The target is a response regulatory domain-containing protein from Candidatus Firestonebacteria. The site lies mainly on a short helix, the strand that follows it and the neighbouring loops, where hydrophobic side chains sit among charged ones.

Target sequence: MKTILVVDDEENIRQLYSEAFKEEGYNVLLAATGTEGLEMASKNTVDLIILDIRLPDIDGLSVLEKLSRDNKKEVPPVILNSAYSGYENNSNVWLAEKYLIKSGDLEELKNTVKKIVERK

The binder is an antibody Fv with the starting sequence: VH: QVQLQESGPGLVKPSETLSVTCTVSGGSISSSDSLWGWIRQPPGKGLEWIGSIFSDRSTEYNPSLKSRVTISVDTSKNQFSLKLSSVTAADTAVYYCAREKRNFHSDSDTDPGHGFQHWGQGTLVTVSS VL: DIQMTQSPSTLSASVGDSVTITCRASQSFSNLRAWYQQKPGKAPKLLIYKASNLQSGVPSRFSGSGSGTEFTLTISSLQPDDFATYYCQQKYVLDFTFGQGTKLEIK

The two are predicted to dock like this:
Amino acid sequence: MKTILVVDDEENIRQLYSEAFKEEGYNVLLAATGTEGLEMASKNTVDLIILDIRLPDIDGLSVLEKLSRDNKKEVPPVILNSAYSGYENNSNVWLAEKYLIKSGDLEELKNTVKKIVERK
Amino acid sequence: QVQLQESGPGLVKPSETLSVTCTVSGGSISSSDSLWGWIRQPPGKGLEWIGSIFSDRSTEYNPSLKSRVTISVDTSKNQFSLKLSSVTAADTAVYYCAREKRNFHSDSDTDPGHGFQHWGQGTLVTVSS
Amino acid sequence: DIQMTQSPSTLSASVGDSVTITCRASQSFSNLRAWYQQKPGKAPKLLIYKASNLQSGVPSRFSGSGSGTEFTLTISSLQPDDFATYYCQQKYVLDFTFGQGTKLEIK
């Protein structure tokens, strides 16, 4: 069973994604802050991270940089999931597998997760 | 179809600064989907990555060269340049510019990134007194 | 600091042979690995990206595999055009490291 970590400060998003990915057969871990996300990625075997950019404590691009520089553990693929376009110029985006805009339709996100997780 | 062309001085004296420029055509140096790199190859030896520059102008440099390297962009000329200070004979090499392209937004099975797909022809720079 | 060891440094083979070139990294990283072919006087040409994906226009007799600290390039049924120097490359964070190269020579 593959484990997805969702890092997003909005409770409604965390619950929506948790329900959707559990229905697809994944184990789902949830974090509300960047610091919590880093801690959970360190303490658990995580197969993919869905990471919001705007977080209350540290931004998701900084979370991504910290994950990538941790050499104790192989970094799982990261999907950046943002309500906004325009972050693409930031060099830390190059550390992510994909950058997806939040949408009311989860089909693109679900398909992307499946493609990444099943290739490993 | 992006094309890259290096131009350099051919000969540089020891202790001086080596400068090479890459002219980009068929695409924009400022595109967020592109990473621009410098790679060198001493005659008869292997490839060495020097550094890269991103569309936000941030840079990453090979740690062994970092103290001597600057990469910069001139958007008006669609060019990026390498400067390597305090050169010695060990810096004699063919200097290549190259591009890595990513597709961050597509759910396509193919993402061409994580390798330099496009290369210039290379320009030899010799460090000699 | 990543160290890359590519082996063998020189490989002699005949047309029709299958050969394998190996790279070992000092640390285990993601599948952000590439292979390049270079002929004398020419720029390197990307063959394989993300460990196992063929670049457009590259013949299917080239394949990449491996995980952890070791990854390989396999060339099956060698053709005359395949005699060249091959380089592996690993990406760590935003940094690139090349292997030392393998010269593939005709026997």

Every structure and binding outcome described here is computed, and none is measured. Numbering is sequential along each chain, and binder residues are labelled heavy or light. Each candidate is compared with its parent, the best design up to that point.

In the starting model, heavy Leu35, Phe54, Glu100, Arg102 and Phe104 surround target Trp94. Heavy CDR-H3 also follows the strand at target Lys98 and Tyr99, while light Val93 and Leu94 cover target Leu95.

In the starting binder, heavy Asp107Arg is predicted to reduce binding sharply. In the parent, this CDR-H3 aspartate lies near the like charge of target Glu108, and its backbone forms a hydrogen bond with target Lys115. Arginine might seem a better partner for the glutamate, but it also brings bulk and positive charge toward the lysine. The candidate cannot be placed reliably on the target, so the cause remains uncertain. The parent is kept.

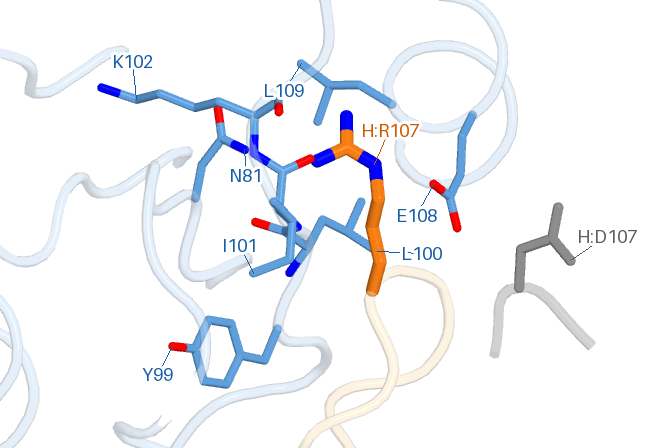
Heavy Asp107Arg laid onto the parent's pose near target Tyr99, Leu100, Lys102 and Glu108, with the old side chain in gray, the new one in orange and target residues in blue. Here and below, any dashes link polar atoms that lie close in one sampled model; the description keeps to bonds found in a majority of the models.

The candidate bearing heavy Phe54Arg and heavy Ser108Asp is expected to hold the target about as well as the parent. In CDR-H2, heavy Phe54 rests against target Ser91 and Trp94, whereas arginine keeps only the tryptophan contact, perhaps because its flat guanidinium group can partly replace a ring. In CDR-H3, heavy Ser108 grazes target Lys98 and Arg119, and the aspartate grazes target Lys98 and Lys115. Elsewhere, heavy His114 gains a hydrogen bond to target Glu97 and heavy Ser58 loses one to target Ser91. The substitutions may be neutral or may offset each other, and neither is carried forward.

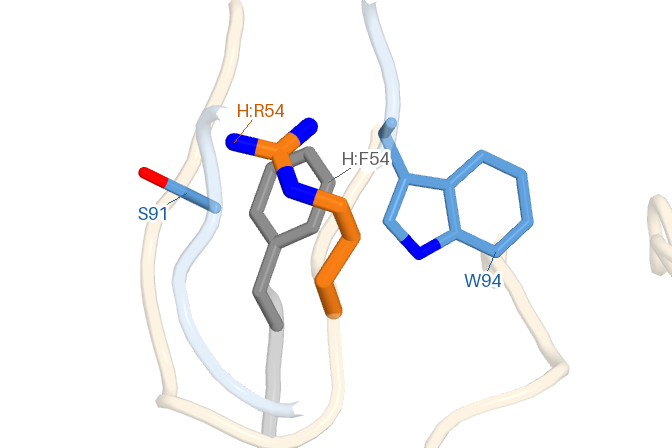
Heavy Phe54Arg beside target Ser91 and Trp94.

For the heavy Pro112Ile candidate, the computed verdict is beneficial. Neither residue makes a consistent contact with the target from this CDR-H3 position, so contacts do not explain the gain. Replacing proline frees the backbone and restores an amide hydrogen, which may help the loop adopt a suitable shape. This candidate becomes the parent.

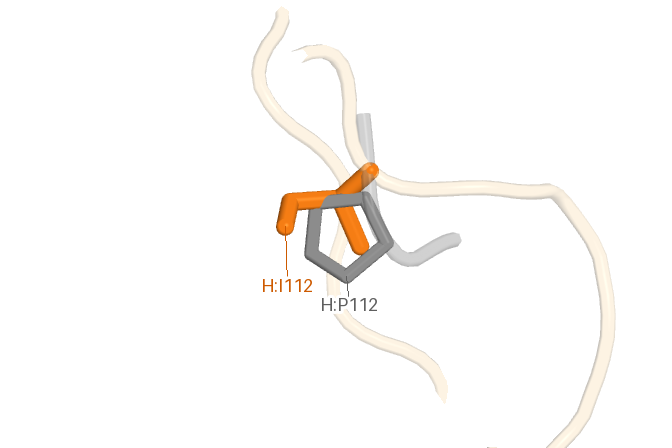
Heavy Pro112Ile, with no target residue near enough to be drawn.

In this binder, heavy Leu35Val lowers predicted binding. Both side chains reach target Trp94 from CDR-H1, but the pose changes. Heavy Arg102 loses its hydrogen bonds to the backbone of target Ala96 and Glu97 and gains one to that of target Glu88, while heavy Ser108 pairs with target Ile101. The shorter, β-branched valine may keep its contact with the tryptophan only at the cost of a poorer overall fit. Leucine is retained.

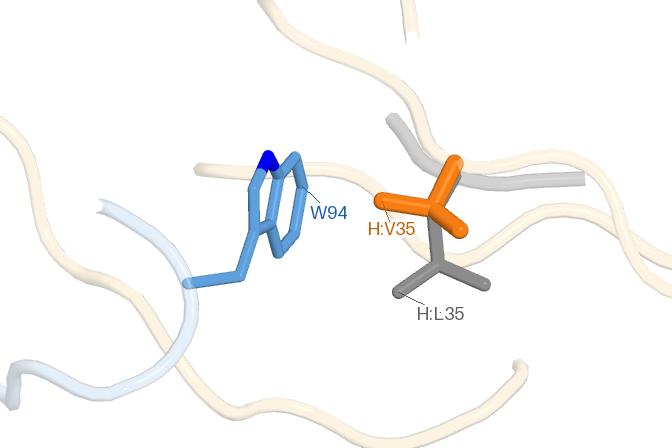
Heavy Leu35Val beside target Trp94.

The binder bearing heavy Phe54Val is modelled to hold the target far less well than the parent. Valine still touches target Ser91 and Trp94, but nearby contacts are lost, including those of heavy Ser32 and Asp56 with target Asn89. Given the earlier tolerance of arginine in a pair of substitutions, this position may need a large side chain with a flat face, which valine lacks. The parent stands.

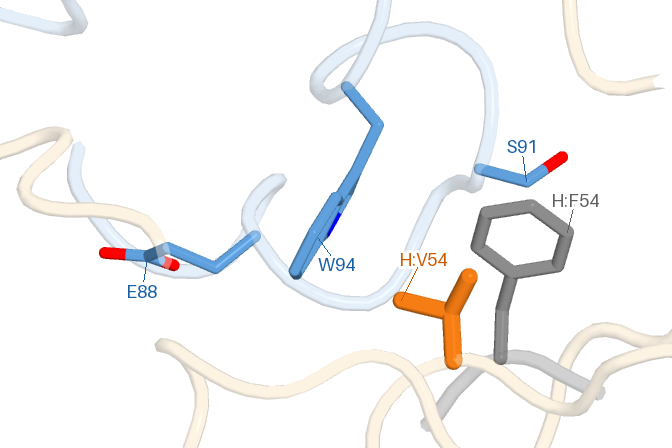
Heavy Phe54Val with target Glu88, Ser91 and Trp94.

Heavy Ser108Asp combined with light Leu94Phe is judged beneficial in the prediction. In CDR-L3, phenylalanine keeps the leucine's contacts with target Ser91 and Leu95 and may cover that part of the helix more fully. Heavy Ser108 has no persistent contact in this parent, whereas the aspartate brushes target Lys98 and Lys115, whose charges complement its own. Heavy Asp107 also gains a contact with target Thr112. The benefit cannot be assigned to either substitution alone, and both are carried forward.

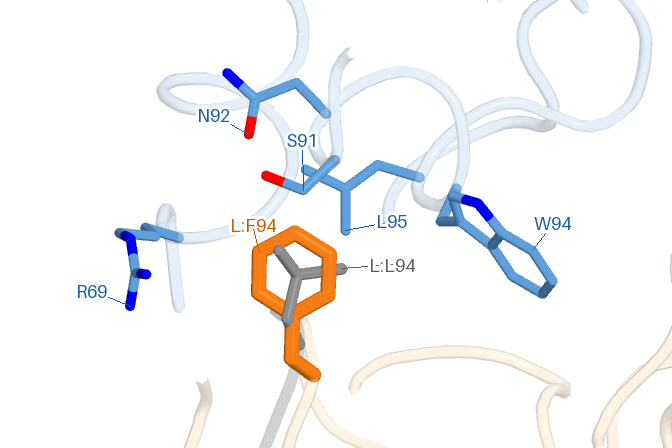
Light Leu94Phe among target Arg69, Ser91, Asn92, Trp94 and Leu95.

In the resulting binder, heavy Arg102Met is predicted to weaken binding greatly. This CDR-H3 arginine lies against target Trp94 and forms hydrogen bonds with the backbone of target Trp94, Ala96 and Glu97. Backbone carbonyls at the end of a helix are natural partners for a positively charged donor. Methionine preserves the tryptophan contact but cannot supply these bonds, and their loss without compensation probably accounts for the result. The parent is unchanged.

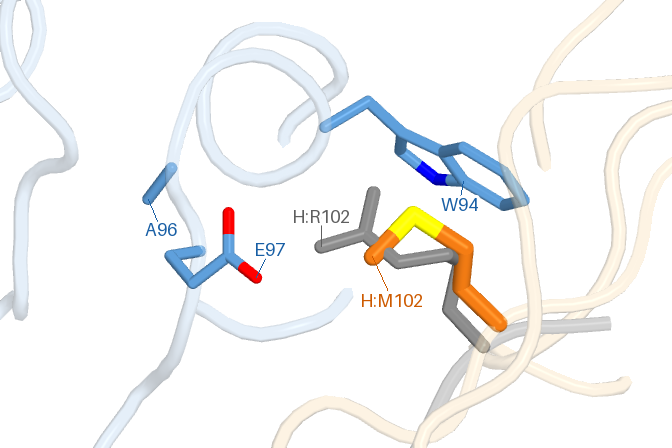
Heavy Arg102Met with target Trp94, Ala96 and Glu97.

The candidate bearing heavy Phe54Lys and light Phe29Arg is expected to bind much more weakly than the parent. The lysine keeps the contact with target Ser91 but loses target Trp94, and heavy Ser55 loses its hydrogen bond to target Asn89. In CDR-L1, the arginine retains the phenylalanine's contact with target Asn71 and adds a hydrogen bond to it. Reduced coverage of the tryptophan is a plausible cause, since lysine has no flat face, although the two substitutions are not separated. Neither is kept.

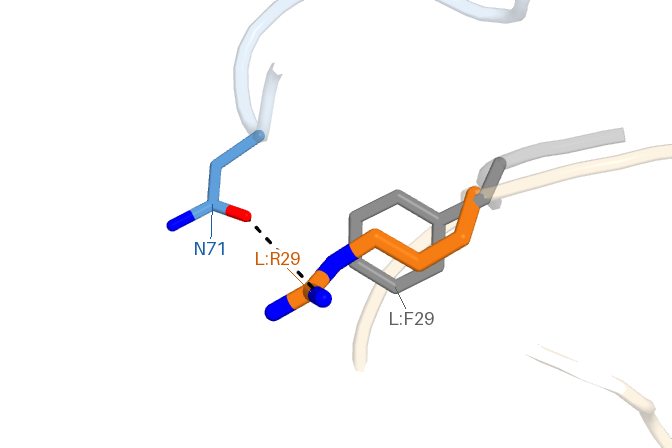
Light Phe29Arg beside target Asn71.

For heavy Ser34Ala with heavy Asp109Met, the computed verdict is strongly detrimental. Heavy position 34, in CDR-H1, only skims target Trp94 with either residue. In CDR-H3, heavy Asp109 makes marginal contact with target Lys115, whereas methionine lies against target Lys98, Thr112 and Lys115, and heavy Asp107 loses its contact with that threonine. The added packing may be a poor exchange for a negative charge near lysines, though the alanine could also contribute. The parent is retained.

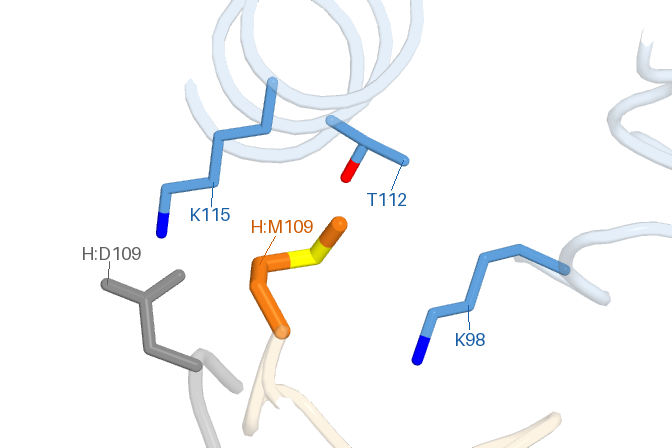
Heavy Asp109Met with target Lys98, Thr112 and Lys115.

In this binder, heavy Phe104Pro together with light Phe94Leu reduces predicted binding severely. In the parent, heavy Phe104 contacts target Val93 and Trp94 and shares a backbone hydrogen bond with target Tyr99, while light Phe94 meets target Ser91 and Leu95. Proline removes both the aromatic ring and the amide hydrogen, which could disrupt the pairing of CDR-H3 with the strand. No dependable pose is obtained to support this, and the reversion in the light chain may share responsibility. Both substitutions are discarded.

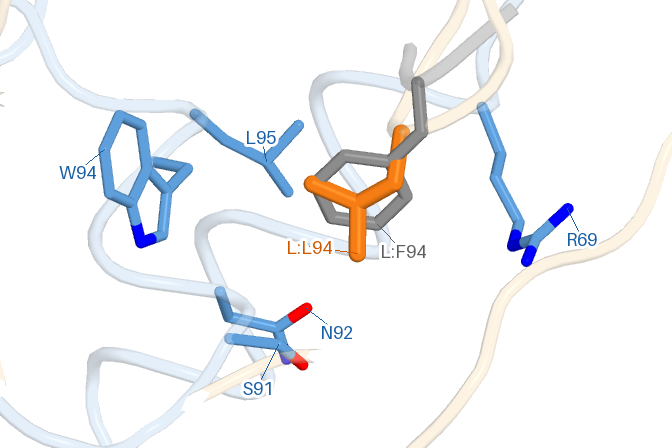
Light Phe94Leu near target Arg69, Ser91, Trp94 and Leu95.

The binder bearing light Val93Pro and light Phe94Leu is modelled to hold the target less well than the parent. Proline keeps the valine's contacts with target Ser68 and Arg69. Leucine stays on target Leu95 but touches target Trp94 in place of Ser91. A new salt bridge between heavy Glu60 and target Arg69 is evidently insufficient compensation. Either a more constrained CDR-L3 or the missing aromatic ring could explain the decline, and the parent remains.

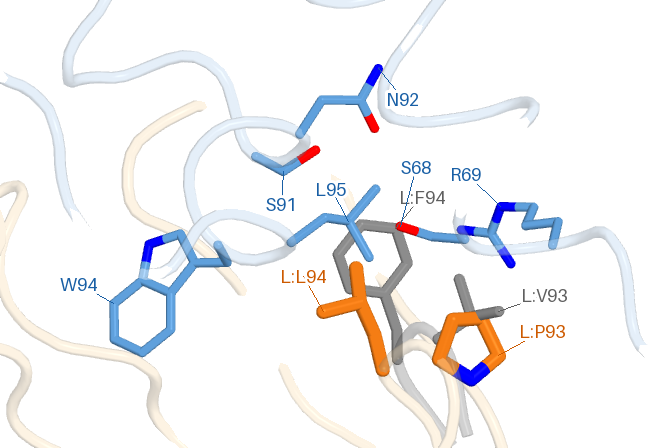
Light Val93Pro and Phe94Leu with target Ser68, Arg69, Ser91, Trp94 and Leu95.

Heavy Asp109Gly is computed to be strongly detrimental. Glycine, like aspartate, has only a glancing contact with target Lys115, and heavy Asp107 again loses target Thr112. These small changes explain little, but the single substitution shows that the aspartate matters in this parent. Attraction to the nearby lysine, or support for the loop's shape, would fit both the glycine and methionine results. Aspartate is kept.

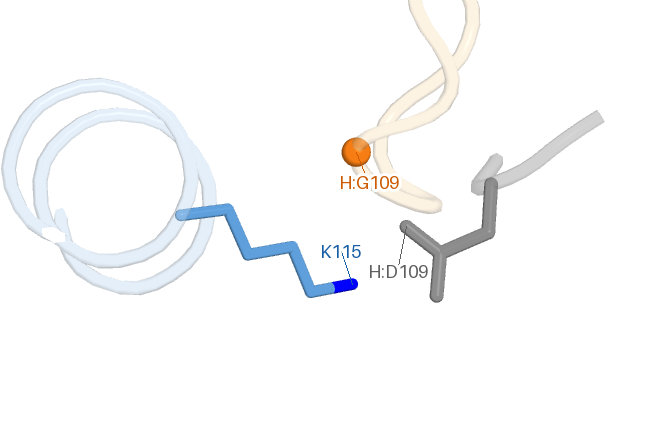
Heavy Asp109Gly near target Lys115, with the parent laid onto the candidate's pose.

In this binder, heavy Arg102Met together with heavy Thr110Phe is predicted to boost binding. Heavy Thr110 has no stable contact, but phenylalanine settles against target Glu88, Val93 and Tyr99 and forms a backbone hydrogen bond with the tyrosine. Methionine again gives up the arginine's hydrogen bonds, yet now touches target Glu88 and Val93 as well as Trp94. The binder repositions, with heavy Phe104 leaving target Val93, heavy Asp108 bonding to target Ser85 and heavy Glu60 forming a salt bridge with target Arg69. Because heavy Arg102Met alone fares far worse in the same parent, the phenylalanine accounts for the reversal, probably by anchoring CDR-H3 in a different arrangement. Its effect without the methionine is untested. Both substitutions are carried forward.

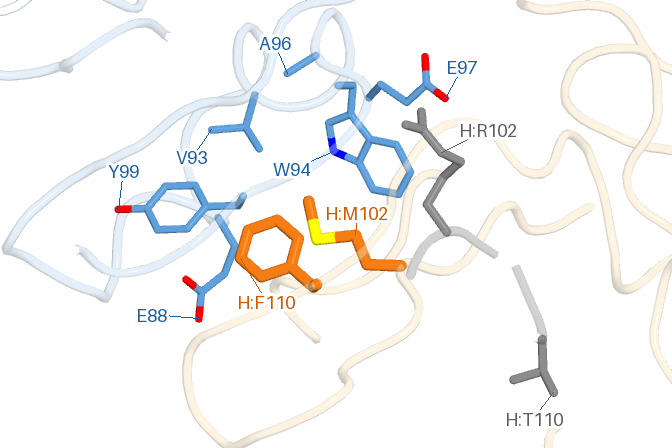
Heavy Arg102Met and Thr110Phe with target Glu88, Val93, Trp94, Ala96, Glu97 and Tyr99.

The candidate bearing heavy Leu35Met and light Ala51Val is expected to bind about as well as the parent. Methionine maintains the leucine's contact with target Trp94, plausibly because it has the reach that valine lacks at this position. Light position 51, in CDR-L2, makes no sustained contact with either residue. Neither substitution is adopted.

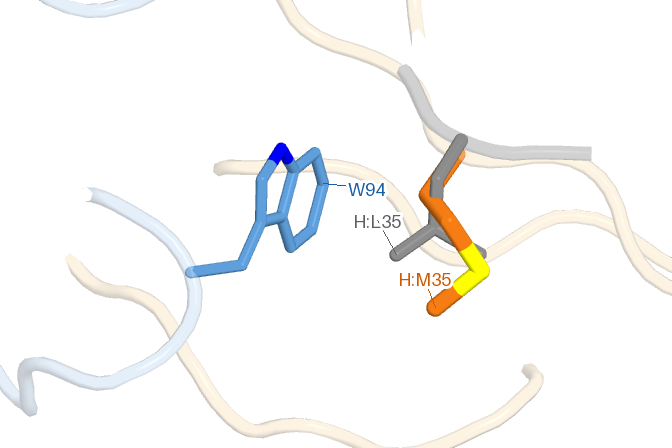
Heavy Leu35Met beside target Trp94.

The best design overall carries heavy Arg102Met, Ser108Asp, Thr110Phe and Pro112Ile, together with light Leu94Phe. It is predicted to bind far better than the starting design, and its interface is modelled with confidence.

Final sequence: VH: QVQLQESGPGLVKPSETLSVTCTVSGGSISSSDSLWGWIRQPPGKGLEWIGSIFSDRSTEYNPSLKSRVTISVDTSKNQFSLKLSSVTAADTAVYYCAREKMNFHSDDDFDIGHGFQHWGQGTLVTVSS VL: DIQMTQSPSTLSASVGDSVTITCRASQSFSNLRAWYQQKPGKAPKLLIYKASNLQSGVPSRFSGSGSGTEFTLTISSLQPDDFATYYCQQKYVFDFTFGQGTKLEIK

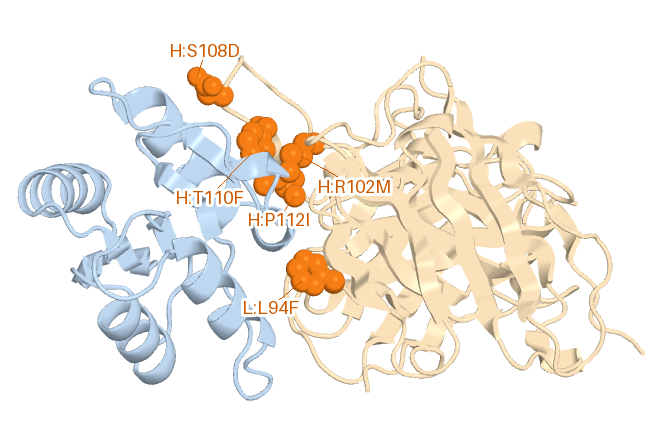
The whole final complex, with the target in pale blue, the binder in pale orange and side chains that differ from the start as orange spheres.

The predictions favor a binder that encloses target Trp94 and covers the adjoining helix. This calls for a hydrophobic side chain longer than valine at heavy 35 and a large, flat one at heavy 54. Phenylalanine appears preferable at light 94, against target Ser91 and Leu95, although that evidence comes only from paired substitutions.

Along the target strand, the favored CDR-H3 combines nonpolar packing with backbone pairing. Heavy Phe110, supported by heavy Met102, covers target Val93 and pairs with target Tyr99. Heavy Ile112, which has no steady contact when introduced, lies against target Val93, Trp94 and Ala96 through Lys98 in the final model and pairs with target Glu97. Complementary charges border this core, with heavy Glu60 at target Arg69, heavy Asp111 at target Lys98 and light Lys50 at target Glu97.

The predictions disfavor valine at heavy 35 or 54, arginine at heavy 107, loss of heavy Asp109, and removal of the heavy Arg102 hydrogen bonds without heavy Phe110 to compensate. Lysine at heavy 54 and proline at heavy 104 or light 93 are also suspect, though none is tested alone. These cautions all come from designs that precede the repositioning of CDR-H3, so they may depend on how that loop sits on the target.